Tuning a nanobody against a bacterial archemetzincin

How does a binder cover a surface where oily side chains sit among charged and polar ones? That is the problem posed by this site on archemetzincin from a Bryobacterales bacterium. Burying its methionine and leucines is generally favorable, but the neighboring arginines and glutamines need partners to replace any water they lose.

The target sequence: MRRLDRRFDPQAAYDITRRQYGSALLLRRLVEAAPPGAVKILGLTEHDLFIPMLSFLFGQAQVGGVAALVSLARLRPEFHGWPPEPALLRERARKECFHELGHAFGLVHCEDRGCVMSLSTALAQVDAKRAEYCQDCQALLPRAGFGSEDQ

The starting nanobody: QVQLQESGGGLVQAGSSLRLACAATGSSIKNYLVGWYRQAPGKQRGMVAIIFDDGSTQYADSVKGRFTISRDNAKNTVYLQMNSLKPEDTATYYCHAYDFHLYVDDDDDYEYWGQGTQVTVSS

Computed backbone of the complex, before any changes:
């Protein structure tokens, strides 16, 4: 895994009425930024995300594609009026990163609510699941997948 | 590419039921986020119901308990069962499908709308 210290001007994705950023454009910018030969690229953003059908989302990825995007905005306790809690943020971010990378490696949503690939539409659902792929999802991942516990 | 066609609208009396269908052609929508939206004259288009790929659902408060969204992936079709209809449910109902998973090397079409079906509820 290689860290890229690149910053994009996200203003083209900004929607003033929502005060949120369109995730589709940001995800496309990540694909464009991927170095030649990169297997996957993961972007983290502080910006709150939306798509037209949803009031927000925690992240988005191209299934079987190269790019995954995770927003830290709503994972932060302080977004919801609670004091900062860095360990909780790290755990939530780990879950969402595994979730979106799982999509990039071809996984779809899992019916096991404890699996990191289960759909989370609320923060409580993120908190309730493990930062782990269930046995079935793990078996579908390619060897050396980034979401493996063996990393 | 996906094409969406709604059916099942009509004129009914208050208290009646209708079932809308959104049939997709071109590609499977089993992994898409699919929803029903409605627009009454002079109002903005609003969300009615959404179904996710895992089968979980969300509803507008005004329709909770009366409307049910469902998906039949074998028929590539999403339904909206509308019970206990009220005059305020009168609107054009649109099917909307959104591909969560953008593809780099294909066209940029990741959302699709049907042309709409009219539901009119008389008192």
């Amino acid at each position: 895994m290689r860290r890229l210290d690149r910053r994009f001007d996200p203003q083209a994705a900004y929607d003033i009425t929502r005060r949120q950023y369109g995730s589709a454009l940001l995800l496309r910018r990540l694909v464009e930024a991927a170095p030649p030969g990169a297997v996957k690229i993961l972007g983290l953003t502080e910006h709150d995300l939306f798509i037209p059908m949803l009031s927000f989302l925690f992240g988005q990825a191209q299934v079987g594609g190269v790019a995954a995007l995770v927003s830290l905005a709503r994972l932060r306790p302080e977004f919801h009026g609670w004091p900062p809690e860095p360990a909780l943020l790290r755990e939530r971010a780990r879950k969402e990163c595994f979730h979106e990378l799982g999509h990039a490696f071809g996984l779809v949503h899992c019916e096991d609510r404890g699996c990191v690939m289960s759909l989370s539409t609320a923060l409580a659902q993120v908190d309730a699941k493990r930062a782990e792929y269930c046995q079935d999802c793990q078996a579908l991942l390619p060897r050396a997948g980034f979401g493996s516990e063996d990393q | 590419q996906v094409q969406l066609q709604e059916s099942g609208g009509g004129l009914v009396q208050a208290g009646s039921s209708l079932r809308l269908a959104c049939a997709a052609t071109g590609s499977s929508i089993k992994n898409y986020l699919v929803g029903w939206y409605r627009q009454a004259p002079g109002k903005q288009r609003g969300m009615v119901a959404i179904i996710f790929d895992d089968g979980s659902t969300q509803y507008a408060d005004s329709v909770k308990g009366r409307f049910t969204i469902s998906r039949d992936n074998a028929k590539n079709t999403v339904y909206l069962q509308m019970n206990s209809l009220k005059p305020e449910d009168t609107a054009t109902y649109y099917c909307h499908a959104y591909d969560f998973h953008l593809y780099v090397d294909d066209d940029d079409d990741y959302e699709y709308w049907g042309q709409g079906t009219q539901v009119t509820v008389s008192s």

Residues are numbered sequentially along each chain, without an antibody scheme. At the start, the binder's CDR1 and CDR2 loops cover target M53, L54, H109, L119 and T121, while CDR3 stretches from target I51 past Q60 to a helix bearing L27, R28 and V31. Each round mutates the working design, the best one so far, and is compared with it. Every structure and every gain or loss here is a computed estimate, not a measurement.

1. What does D108→W do in CDR3? Prediction: It boosts binding. The aspartate forms a salt bridge with target R28, whereas tryptophan lies against both R28 and V31. Covering the helix with a broad ring is probably worth more than an exposed charge pair. Binder H101 also gains a backbone hydrogen bond to target V63. W108 joins the working design.

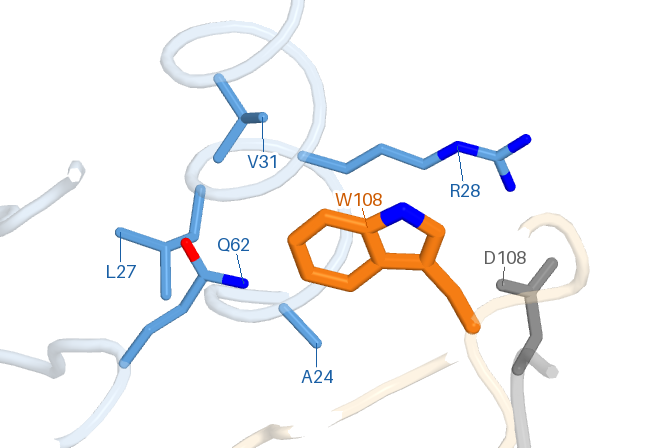
D108→W beside target L27, R28 and V31, with the old side chain gray, the new one orange and target residues blue. Throughout, dashed lines are the polar contacts of just the one model drawn; the text goes by what most predictions agree on, which may be fewer bonds.

2. How does H101→S + W108→D fare? Prediction: The pair diminishes binding. Serine preserves the backbone hydrogen bond and packing with target V63, but aspartate finds no lasting partner in place of tryptophan's helix contacts. That points toward position 108, although the two mutations are not separated. Neither is kept.

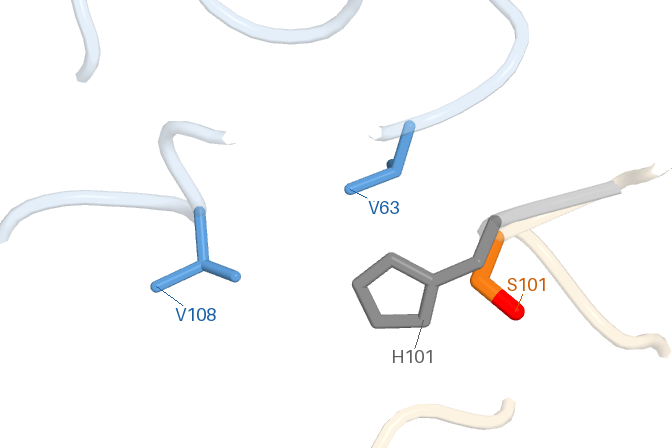
H101→S with target V63 and V108.

3. What about E111→F, further along CDR3? Prediction: Binding is greatly diminished. The glutamate only grazes target P52, and with phenylalanine the nanobody cannot be placed reliably, so contacts offer no explanation. E111 stays.

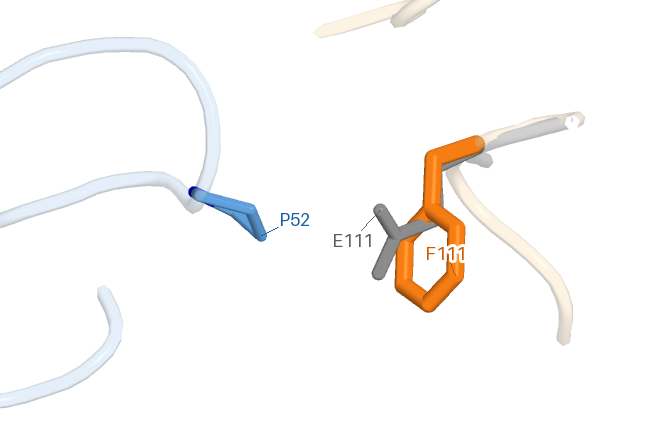
E111→F near target P52, overlaid on the earlier design's pose.

4. What follows from F52→V in CDR2? Prediction: This sharply diminishes binding. Phenylalanine spans target L54, L119 and T121, while the valine variant has no dependable pose. A short, branched side chain may be unable to bridge this mostly nonpolar patch. F52 is retained.

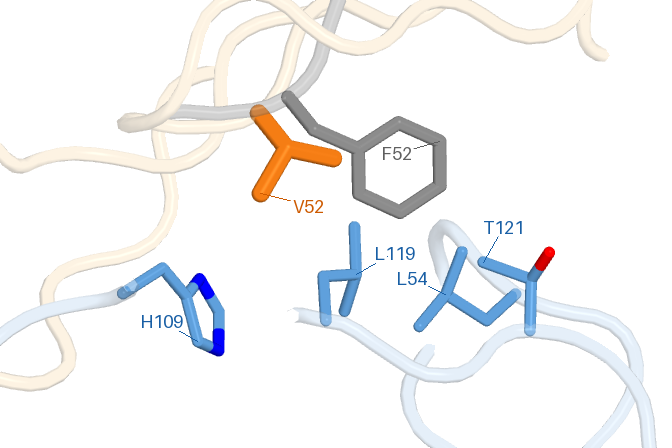
F52→V among target L54, H109, L119 and T121.

5. What happens with L33→F + Q58→M? Prediction: Together they boost binding. In CDR1, phenylalanine keeps leucine's contact with target M53 and trades L54 for H109. In CDR2, methionine settles against target T121, which glutamine only brushes. Binder Y37 also gains a hydrogen bond to the target M53 backbone, and binder E111 now rests on target P52. Closer packing plausibly helps, but neither mutation can be credited alone. Both are carried forward.

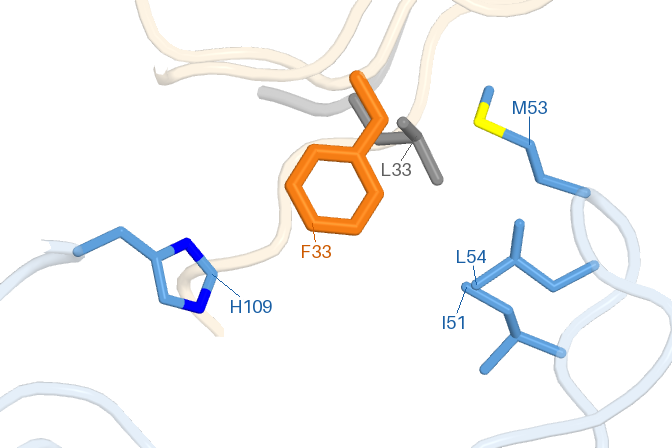
L33→F with target I51, M53, L54 and H109.

6. How does W108→Y compare? Prediction: Tyrosine diminishes binding by a wide margin. Tryptophan's packing against target R28 and V31 gives way to no persistent contact, although binder V104 now reaches V31. Being aromatic is apparently not enough here, and the larger double ring may matter. W108 remains.

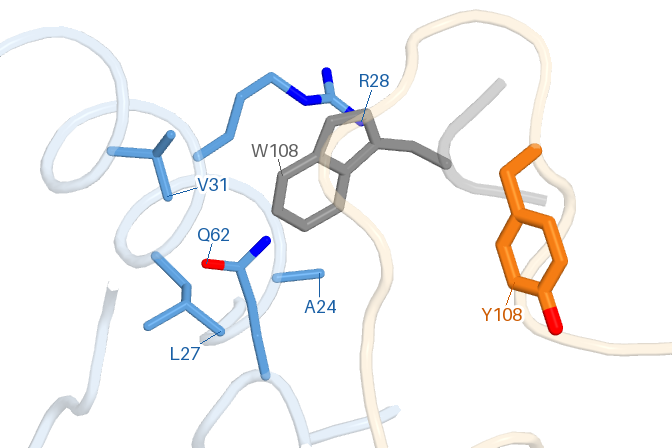
W108→Y beside target L27, R28, V31 and Q62.

7. What is the effect of F52→Y? Prediction: It diminishes binding. Both rings touch target L54, L119 and T121, so the contacts do not account for the difference. One possibility is that the added hydroxyl is poorly accommodated in these oily surroundings. The working design keeps phenylalanine.

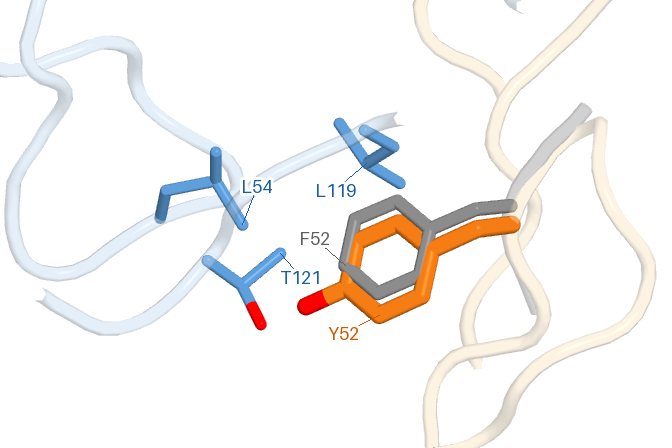
F52→Y with target L54, L119 and T121.

8. Where does F33→Y + F52→K lead? Prediction: Binding is strongly diminished. The two phenylalanines cover target M53, H109, L54, L119 and T121 between them, and the variant yields no trustworthy pose. Adding a hydroxyl and a charge probably suits this surface badly, though this round cannot divide the blame. Both are discarded.

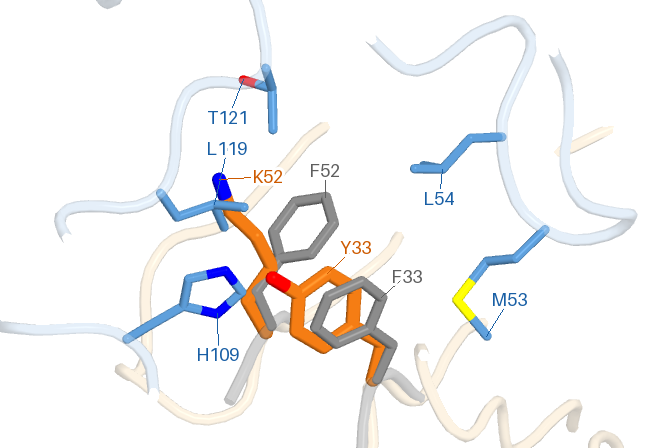
F33→Y + F52→K near target M53, L54, H109 and L119, overlaid on the earlier design's pose.

9. What comes of F33→L + V104→L? Prediction: The combination diminishes binding. Leucine at 33 still touches target M53 but swaps H109 back for L54, while position 104 in CDR3 meets target Q62 with either side chain. This is consistent with a benefit from F33, but a cost from L104 cannot be excluded. The working design is unchanged.

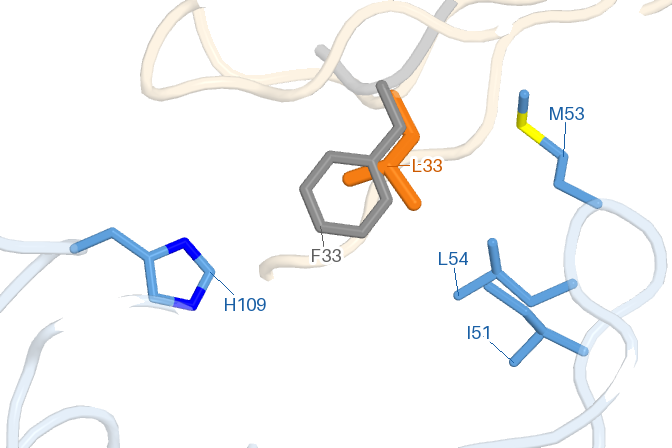
F33→L with target I51, M53, L54 and H109.

10. And F33→K? Prediction: Lysine greatly diminishes binding. It replaces a ring that sits against target M53 and H109, and no reliable arrangement of the complex emerges. A flexible, charged chain is presumably a poor substitute beside methionine. F33 stays.

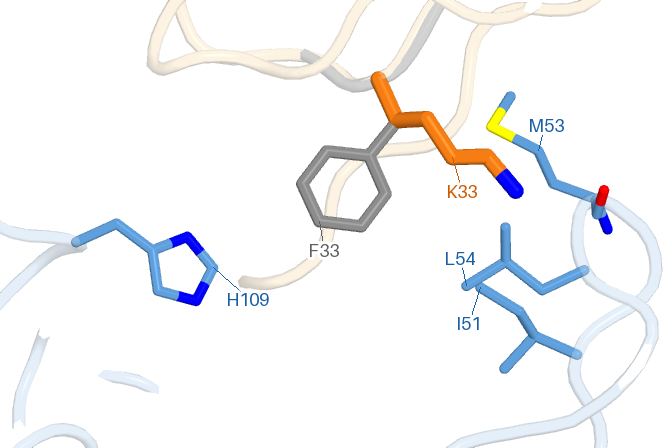
F33→K near target M53 and H109, overlaid on the earlier design's pose.

11. What does F52→K do by itself? Prediction: Binding is severely diminished. Lysine makes no stable contact where phenylalanine covers target L54, L119 and T121. Binder F33 and D53 also lose their hold on target H109, and new contacts around target I51 and P52 evidently do not compensate. This mutation alone could account for round 8, and it is dropped.

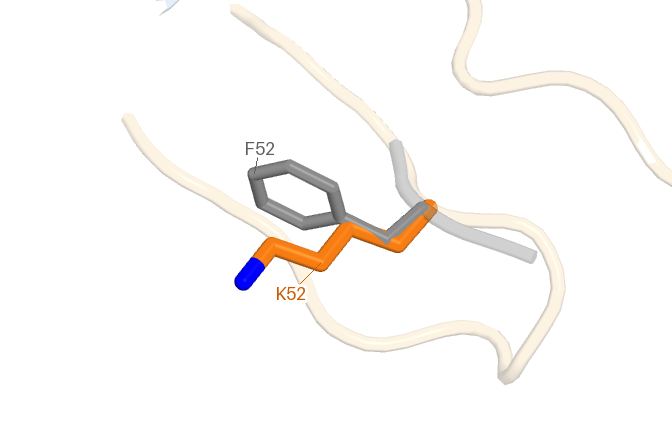
F52→K, with the old binder overlaid on the new pose.

12. How does E111→D play out? Prediction: It boosts binding. Aspartate keeps the negative charge on a side chain one carbon shorter, and both residues rest against target P52. The shorter chain may fit with less strain, but the contacts show no clear cause. D111 enters the working design.

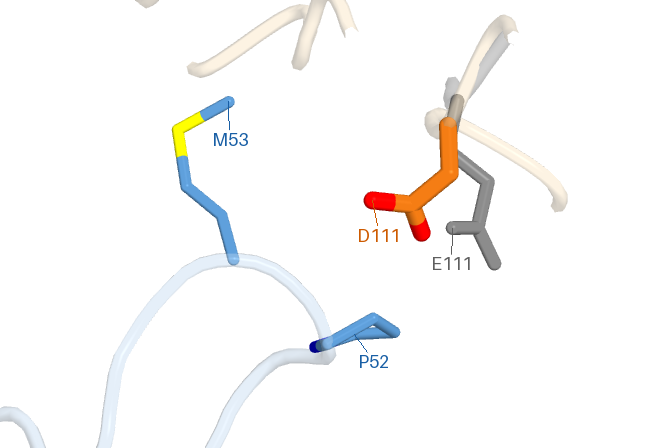
E111→D beside target P52 and M53.

13. What about F100→I in CDR3? Prediction: Isoleucine diminishes binding substantially. Phenylalanine only skims target A61, V63 and H109, and isoleucine only skims V63. However, binder L102 loses its backbone hydrogen bond to target Q62, suggesting that the ring helps shape the loop for its neighbors. F100 is kept.

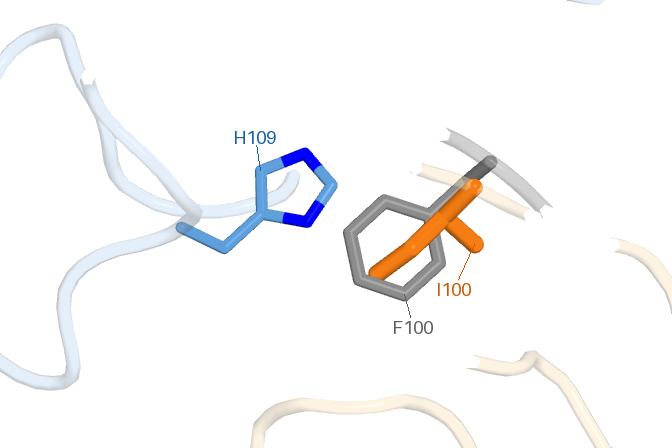
F100→I with target H109.

14. What does W108→D do alone? Prediction: It diminishes binding. Tryptophan now contacts target L27, R28, V31 and Q62, whereas aspartate holds on to nothing consistently. The hydrogen bond from binder L102 to target Q62 disappears too. This supports the reading of round 1, though the contacts do not explain why tyrosine's penalty in round 6 is larger. W108 stays.

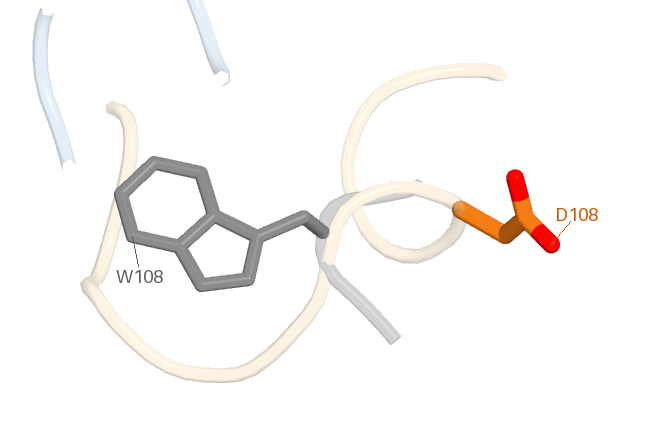
W108→D, with the old binder overlaid on the new pose.

15. How does F33→W + F100→V turn out? Prediction: Binding is greatly diminished. The nanobody shifts on the target, with W33 touching target I51 and M53 instead of M53 and H109. V100 merely brushes target Q60, and binder L102 again loses its hydrogen bond to target Q62. The echo of round 13 implicates position 100, but the bulkier W33 may contribute. Neither is adopted.

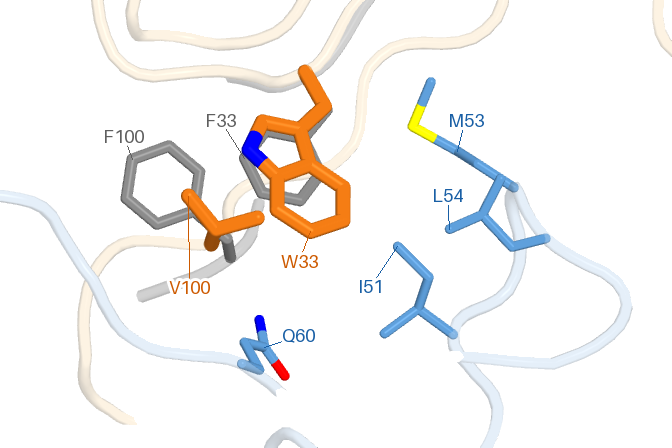
F33→W + F100→V with target I51, M53, L54 and Q60, the old binder overlaid on the new pose.

The best design overall carries L33→F + Q58→M + D108→W + E111→D. These mutations are predicted to boost binding greatly over the start, with moderate confidence in the modelled interface.

The final sequence: QVQLQESGGGLVQAGSSLRLACAATGSSIKNYFVGWYRQAPGKQRGMVAIIFDDGSTMYADSVKGRFTISRDNAKNTVYLQMNSLKPEDTATYYCHAYDFHLYVDDDWDYDYWGQGTQVTVSS

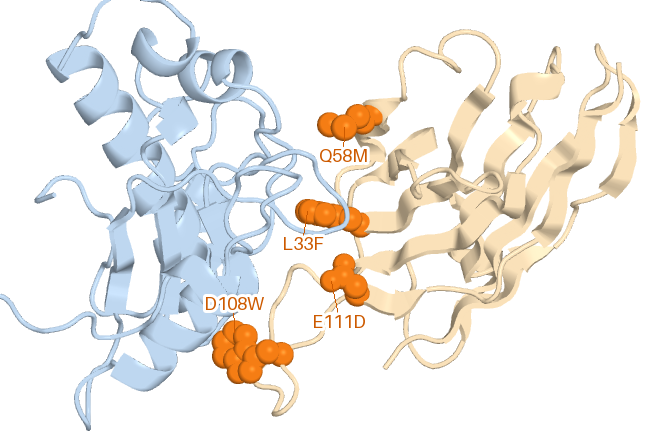
The final complex, with the target pale blue, the binder pale orange and side chains that differ from the start as orange spheres.

What does this target want? The predictions favor specific aromatic side chains on the binder: F33 against target M53 and H109, F52 across target L54, L119 and T121, and W108 on the target helix. They also favor aspartate at 111 beside target P52, and phenylalanine at 100, perhaps for loop shape. M58 on target T121 belongs to the best design but is never tested alone.

Polar links surround this packing in the model, with binder D53 and D54 engaging target H109 and R113, and the CDR3 backbone bonding to target Q62 and V63. The predictions argue against lysine at 33 or 52, smaller side chains at 52, 100 or 108, and phenylalanine at 111. They also discourage treating rings as interchangeable, since tyrosine falls short at both 52 and 108.